Mutating a nanobody against a siderophore-interacting protein

The target is a siderophore-interacting protein from Actinomycetes: TGEPGSWLLVGDETAIPAIRRFAALIPEGTPARIVIETVSAGREVEIDAPVPVEWLHRGEAPAGSALITFLDALTADDAVGTDPFVFIAAEQSIVKPGRALLTRWGVDSANAVVKGYWKRGEAEYHAPH

The starting nanobody, numbered sequentially rather than by an antibody scheme: EVQLVESGGGQVETGGSLRLSCQASGSISELWYVAWFRQRPGKEREFVATINRKKGYKTYGSSVKGRFTISRDNAKSTVYLQMNSLKPEDTAVYYCYAKKRGRYSWGQGTQVTVSS

Here is the predicted structure of the unmutated complex.
């Protein structure tokens, strides 16, 4: 259908390429938030978008923990307007909180992506690249 | 190239208020957004607040939401950060950041110190 009325882009370092592509589509003046978890500030990259990146630095905390805290704090009052788009991609533990957010905001799955891009430990099992 | 100068920092007691200003050398109406970041002692830089050019949409970091308010005055080419209910944890150098397509600028920062 038409363009989304608002945007939420959330992910870890593995999601940065996808987030960059979505961020390039955000029209100026459209409500949007971009939230990215990295290990440290040294892992930040410039993303060309009409809203800033809210960087979360997890340090030694488990992968995804800062993102989960962020997602759990979003209330219904933080919900996007009509025709929202939600992209959430990170280590597998993000999937449950991400789906819970979609339910809390009433976002149809057709207008959202919630994916585990990797799983701690599993990459070692399935193959080196 | 937009130059940014922060001012309004200083020392204040817990519970107090300060207003920071970020004055731009050119029109802020040409920028996508202006944002505040801060760096607390021994910590990495973190996002504080932003205000967009169109519709003035505002976003706040979770640690300051409800206590800080960002605003802009296009005629003065200035963005403000009103900081209320200050805590010792808000002690930091506060930096202004401006962004438009393909370009960005940082200010030099202003120190805020919140004493017990």
């Amino acid at each position: 259908t038409g363009e989304p009325g608002s945007w939420l882009l959330v992910g870890d370092e593995t999601a940065i390429p996808a987030i960059r592509r979505f961020a390039a589509l955000i029209p100026e003046g459209t409500p949007a938030r971009i939230v990215i978890e990295t290990v440290s500030a040294g892992r930040e990259v410039e993303i060309d978008a009409p809203v800033p990146v809210e960087w979360l630095h997890r340090g030694e905390a488990p992968a995804g923990s800062a993102l989960i805290t962020f997602l759990d704090a979003l209330t219904a009052d933080d919900a996007v307007g009509t025709d929202p788009f939600v992209f959430i991609a990170a280590e597998q533990s993000i999937v449950k909180p991400g789906r819970a957010l979609l339910t809390r905001w009433g976002v149809d799955s057709a207008n959202a992506v919630v994916k585990g891009y990797w799983k701690r430990g599993e990459a070692e099992y399935h193959a080196p690249h | 190239e937009v130059q940014l100068v922060e001012s309004g920092g200083g020392q204040v007691e817990t519970g107090g208020s300060l207003r920071l200003s970020c004055q731009a050398s050119g029109s802020i109406s040409e920028l996508w957004y202006v944002a505040w970041f801060r760096q607390r002692p021994g910590k990495e830089r973190e996002f504080v607040a932003t205000i967009n050019r169109k519709k003035g949409y505002k976003t706040y970091g979770s640690s300051v939401k409800g206590r800080f308010t960002i605003s802009r005055d296009n005629a003065k080419s200035t963005v403000y950060l009103q900081m209320n209910s200050l805590k010792p944890e808000d002690t930091a150098v506060y930096y202004c950041y401006a962004k438009k397509r393909g370009r960005y600028s940082w200010g030099q920062g202003t120190q805020v110190t919140v004493s017990s």

Every structure and binding effect described here is computed, and none has been measured.

1. How does mutating the binder's Tyr33 to Phe and Asn52 to Phe affect binding? Predicted binding is reduced relative to the template, meaning the best design so far. Tyr33 in CDR1 lies against the target's Pro50, Val51 and Pro52, while Asn52 in CDR2 only grazes this nonpolar stretch. The mutant cannot be placed reliably, so its contacts offer no explanation.

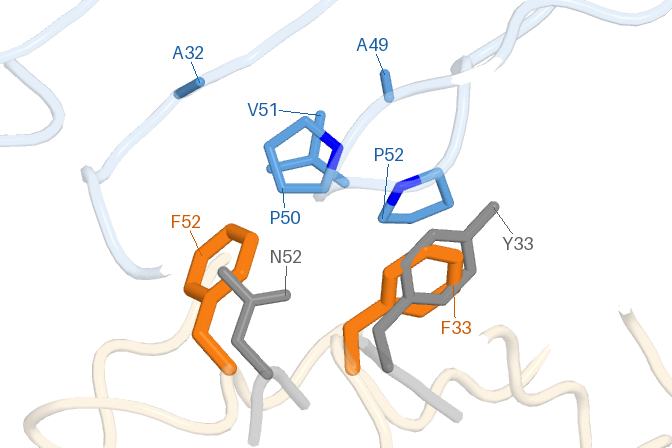
Tyr33 to Phe and Asn52 to Phe near the target's Pro50, Val51 and Pro52, with old side chains gray, new ones orange and target residues blue. Throughout, dashed lines are the polar contacts of just the one model drawn; the text follows the consensus of the predictions, so the two can differ.

2. If built, would a mutant with Tyr57 to Glu, Gly102 to Arg and Tyr104 to Thr beat the template? Probably not; it is predicted to fall far short. The original residues meet the target's Pro31, Asp48 and Glu46 respectively, Gly102 through a backbone hydrogen bond. Losing two aromatic rings may be costly, but the mutant's placement is uncertain.

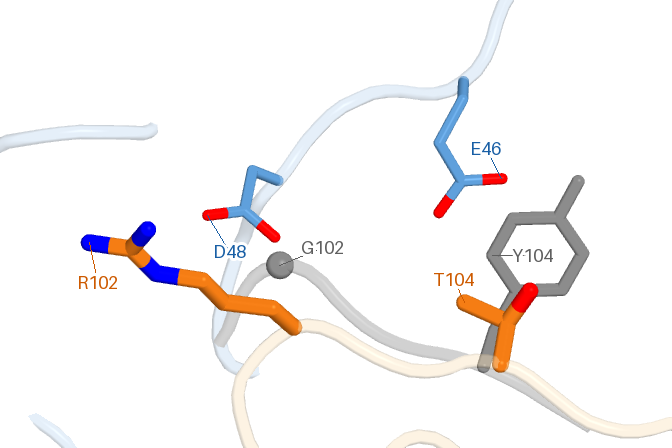
Gly102 to Arg and Tyr104 to Thr near the target's Glu46 and Asp48, overlaid on the template's pose.

3. Does the nanobody bind better with Trp32 to Tyr, Lys99 to Arg and Tyr104 to Arg? No, it is predicted to bind much worse. Trp32 in CDR1 spans the target's Glu28, Asp48, Ala49 and Pro50, and Lys99 in CDR3 forms salt bridges with Glu46 and Asp48. Arginines might seem suited to these acids, yet no dependable binding mode emerges.

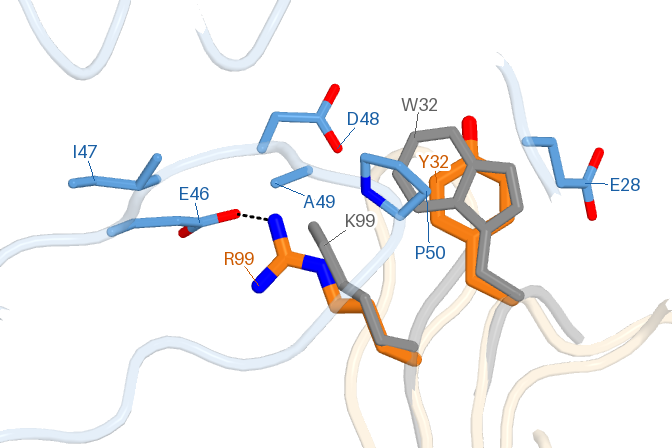
Lys99 to Arg and Trp32 to Tyr near the target's Glu28 and Glu46 through Pro50.

4. Do Tyr33 to Met and Lys54 to Gln make this a better binder? No, a far worse one in the prediction. Methionine replaces the ring beside the target's prolines, and glutamine removes a positive charge that rests against the target's Glu28 and Gly29. Either could matter, since the mutant's position is unresolved.

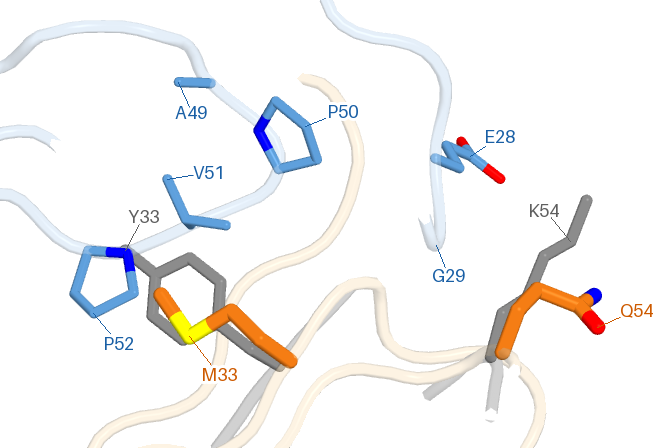
Tyr33 to Met and Lys54 to Gln near the target's Glu28, Gly29 and Ala49 through Pro52.

5. Is the target held more firmly with Trp32 to Tyr, Asn52 to Gly and Tyr104 to Arg? No, much less firmly, as modelled. The broad Trp32 ring shrinks, position 52 loses its side chain, and the ring against the target's Glu46 disappears. No trustworthy pose shows which matters most, and the starting design remains the template.

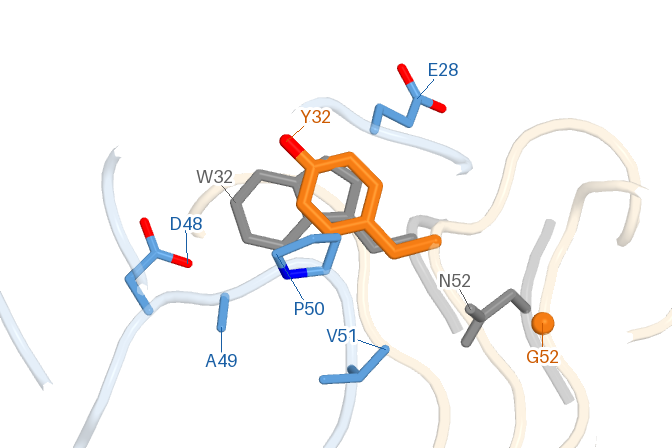
Trp32 to Tyr and Asn52 to Gly near the target's Glu28 and Asp48 through Val51.

6. What do Leu31 to Phe, Tyr33 to Phe and Asn52 to Phe do to binding? Predicted binding is enhanced, and this mutant becomes the template. Phe33 keeps the tyrosine's contacts, and Phe52 settles against the target's Val51 and Pro52, while the binder's Phe47 and Tyr57 lose their contacts. Only Phe31 separates this from mutant 1, so it makes the difference here. Leu31 brushed the target's Glu28 and Phe31 has no lasting contact, so the benefit may be indirect, perhaps through the shape of CDR1.

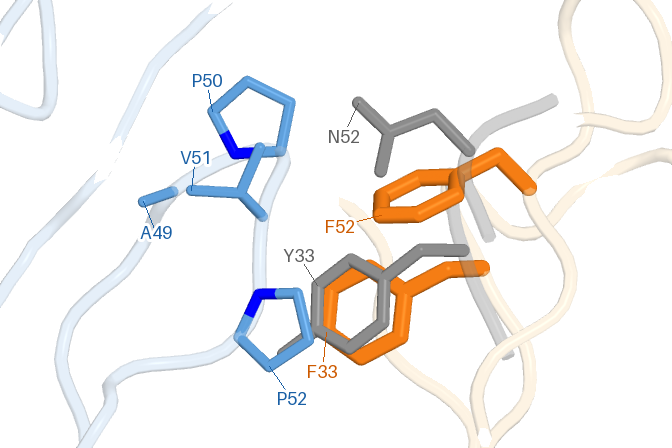
Tyr33 to Phe and Asn52 to Phe near the target's Ala49 through Pro52.

7. Would a mutant with Tyr97 to Asn and Arg101 to Lys outperform the template? Probably not; its computed binding is far weaker. Asparagine appears too short to keep Tyr97's hydrogen bond to the target's Glu46. The binder's Lys99 also trades its salt bridge with Asp48 for a hydrogen bond to the target's Ile47 backbone. Position 101 stays marginal with either residue.

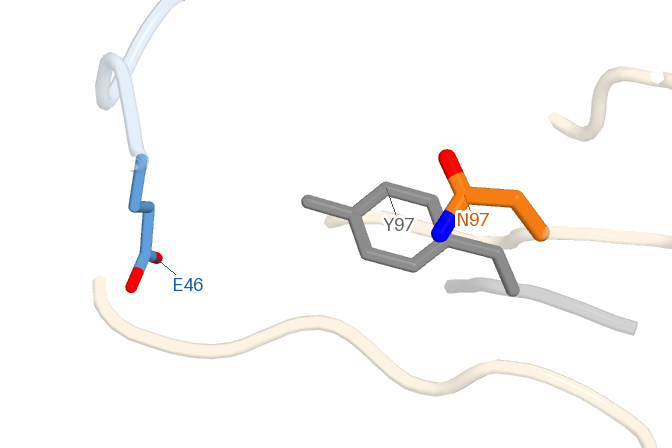
Tyr97 to Asn near the target's Glu46.

8. Does the nanobody bind better with Phe33 to Leu, Thr50 to Ile and Arg101 to Ser? No, far worse, the model predicts. The binder docks differently, with Leu33 only skimming the target's Pro52, although Ile50 still meets that proline and Ser101 hydrogen-bonds to the target's Glu44 backbone. A flat ring at 33 may suit the prolines better than a branched chain.

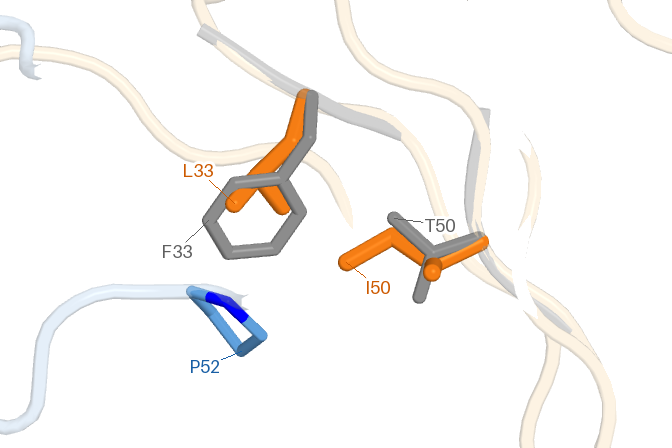
Phe33 to Leu and Thr50 to Ile near the target's Pro52, with the template overlaid on the new pose.

9. Do Phe33 to Tyr and Arg103 to Ser make a better binder? Yes, they are predicted to, and both pass into the template. The restored Tyr33 covers the target's Pro50, Val51 and Pro52 just as phenylalanine did, and neither residue at 103 in CDR3 touches the target consistently. The contacts do not explain the gain, and neither mutation can be credited alone.

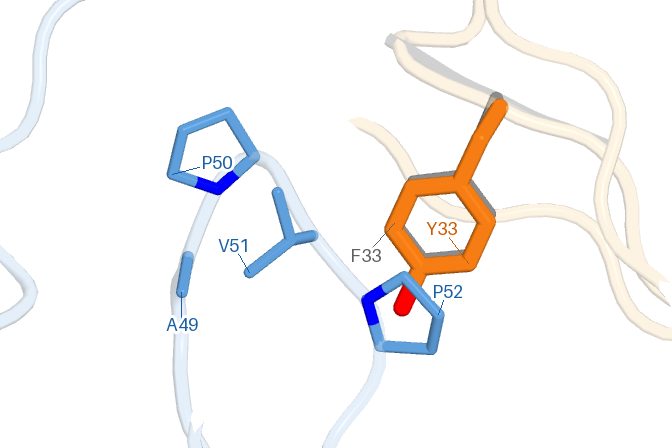
Phe33 to Tyr near the target's Ala49 through Pro52.

10. Is the target gripped more firmly with Phe52 to Asn and Lys100 to Glu? No, the predicted grip is much looser. Asn52 gives up the ring's packing against the target's Val51 and Pro52 and merely grazes Pro50. Glu100, like the lysine, lies at the fringe of the target's Asp48, but now shares its charge. Both lost packing and repulsion are plausible causes.

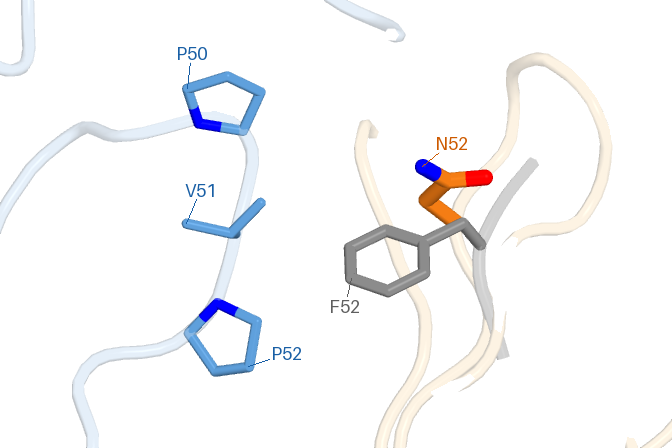
Phe52 to Asn near the target's Pro50, Val51 and Pro52.

11. How does binding respond to Arg53 to Lys, Tyr97 to Phe and Tyr104 to Asp? It is reduced in the prediction. Arg53 in CDR2 forms a salt bridge with the target's Glu28, whereas Lys53 pairs with Glu46 in a different binding mode. Phe97, lacking the hydrogen-bonding hydroxyl, and the acidic Asp104 both leave Glu46, which may explain the rearrangement.

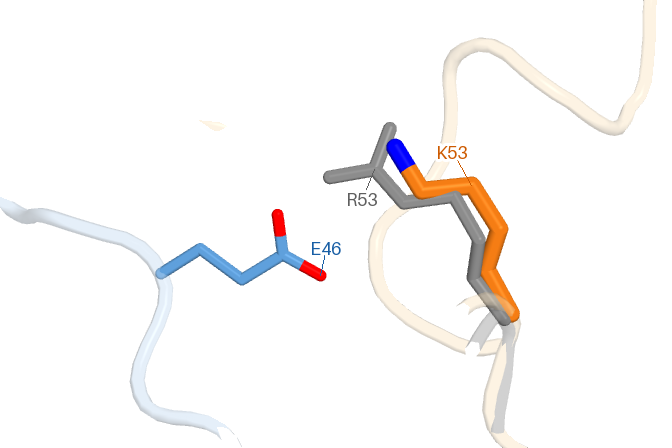
Arg53 to Lys near the target's Glu46, with the template overlaid on the new pose.

12. If made, would a mutant with Thr50 to Tyr, Gly102 to Gln and Tyr104 to Gln beat the template? Probably not; it is expected to fall short. The new residues keep the old contacts with the target's Pro52, Asp48 and Glu46 respectively. The binder's Tyr97 gains packing against Glu46 while Lys54 leaves the target's Gly29, small changes that do not clearly account for the decline.

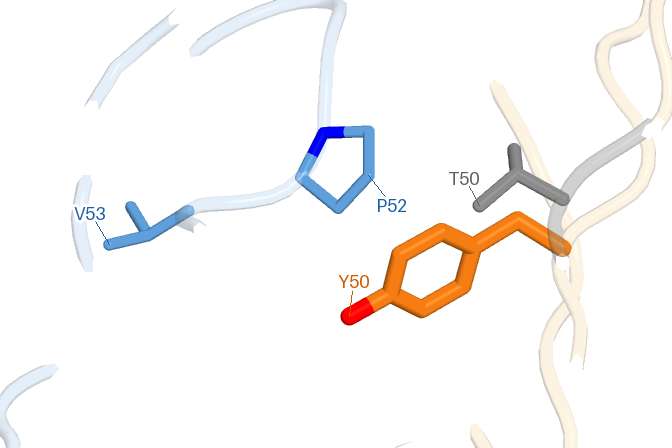
Thr50 to Tyr near the target's Pro52 and Val53.

13. Does the nanobody bind better with Trp32 to Tyr and Phe52 to Gly? No, predicted binding is far worse. The smaller Tyr32 no longer reaches the target's Asp48, and Gly52 abandons Val51 and Pro52. The binder's Phe47 and Tyr57 regain their early contacts, apparently without making up for the lost aromatic surface.

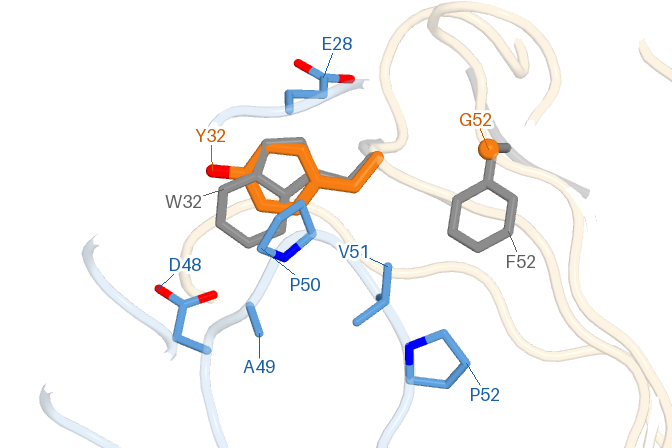
Trp32 to Tyr and Phe52 to Gly near the target's Glu28 and Asp48 through Pro52.

14. Do Tyr97 to Gln, Gly102 to Glu and Tyr104 to Val make a better binder? No, a worse one, as computed. Gln97 loses the hydrogen bond to the target's Glu46, which Val104 hardly reaches. Glu102 keeps the backbone hydrogen bond to Asp48 but brings a like charge close, probably causing repulsion. Renewed packing by the binder's Phe47 does not appear to compensate.

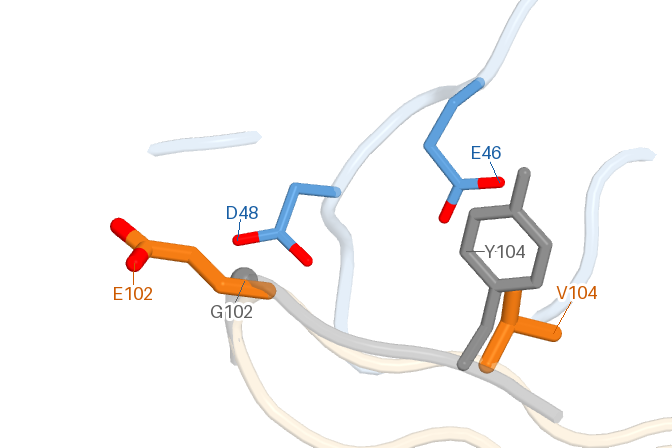
Gly102 to Glu and Tyr104 to Val near the target's Glu46 and Asp48.

15. Is the target bound more firmly with Tyr33 to Phe and Thr50 to Ser? No, far less firmly in the model. The binder sits differently, Phe33 retains only the target's Pro52, and Ser50 loses hold of that proline. Since Phe33 kept its full contacts in mutant 6, the missing threonine methyl is a suspect, though it is not tested alone.

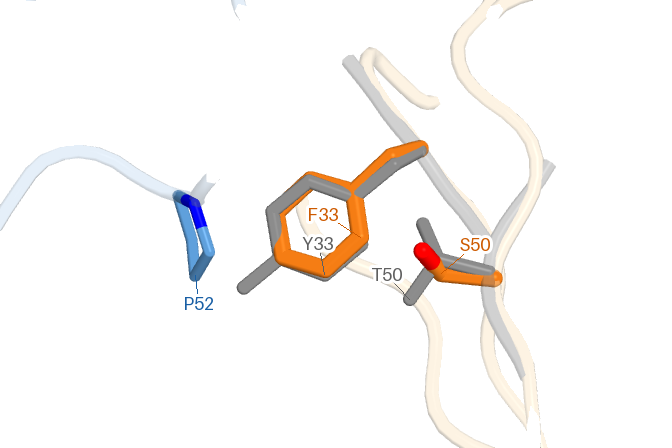
Tyr33 to Phe and Thr50 to Ser near the target's Pro52, with the template overlaid on the new pose.

16. What is the effect of Trp32 to Tyr, Gly102 to Arg and Tyr104 to Arg? Predicted binding is greatly reduced. The binder shifts, leaving Tyr32 with only the target's Glu28 and breaking the backbone bond from 102 to Asp48. Arg104 forms a salt bridge with Glu46, but Tyr97 loses its hydrogen bond there and Phe52 slides from the target's Pro52 to Pro31. The new charge pair seems a poor exchange.

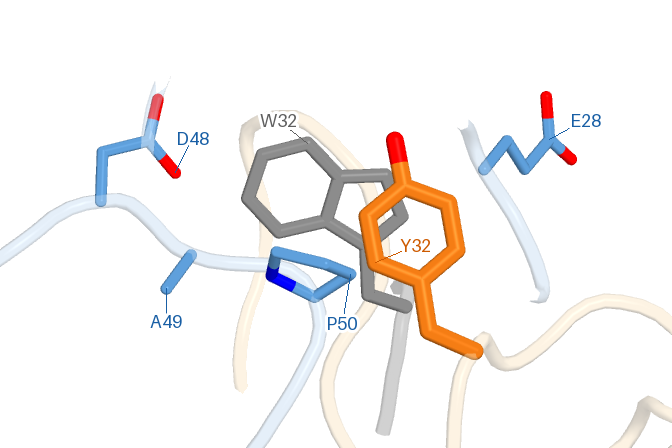
Trp32 to Tyr near the target's Glu28, Asp48, Ala49 and Pro50.

17. Would a mutant with Arg53 to Pro and Arg101 to Ile outdo the template? Probably not; it is predicted to trail far behind. Proline cannot form Arg53's salt bridge with the target's Glu28 and may distort CDR2, while Ile101 removes a positive charge near Asp48. These reasons are tentative, because the mutant has no reliable placement.

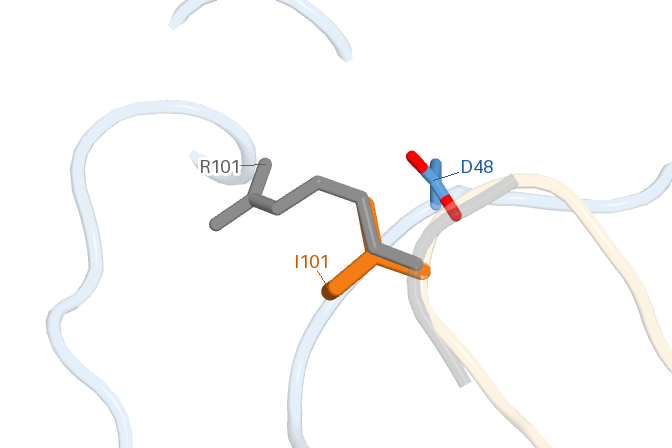
Arg101 to Ile near the target's Asp48, overlaid on the template's pose.

The best design overall is mutant 9, which differs from the start by Leu31 to Phe, Asn52 to Phe and Arg103 to Ser: EVQLVESGGGQVETGGSLRLSCQASGSISEFWYVAWFRQRPGKEREFVATIFRKKGYKTYGSSVKGRFTISRDNAKSTVYLQMNSLKPEDTAVYYCYAKKRGSYSWGQGTQVTVSS

It is predicted to bind far better than the starting design, with moderate confidence in the modelled interface.

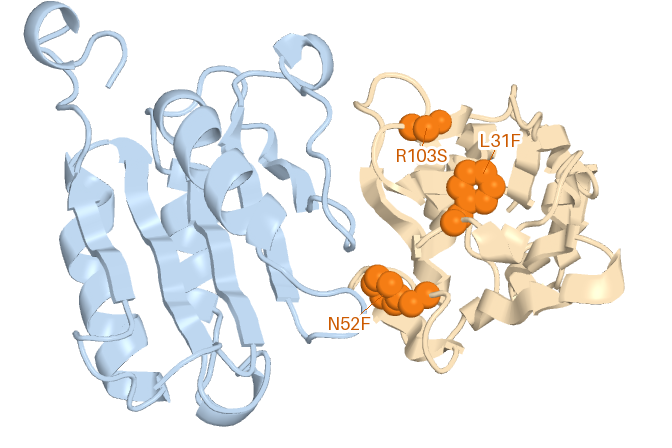
The final complex, with the target pale blue, the binder pale orange and side chains that differ from the start shown as orange spheres.

What does this target want from a binder? The predictions favor aromatic cover for its loop from Asp48 to Pro52, supplied by the binder's Trp32, Tyr33 and Phe52, with Thr50 alongside. Phe52 succeeds only in designs that also carry Phe31, which makes no steady contact itself. Around the target's acids, they favor the binder's Arg53 and Lys54 at Glu28, Lys99 between Glu46 and Asp48, Tyr97 and Tyr104 at Glu46, and Gly102 offering its backbone to Asp48. The binder's framework Glu44, never varied, adds contacts with the target's Ser40, Ala41 and His57.

The predictions argue against shrinking the aromatic residues, placing acids near Glu46 or Asp48, and swapping in arginine merely because the surface is acidic. Every mutant combines mutations, so these preferences are inferred from combinations.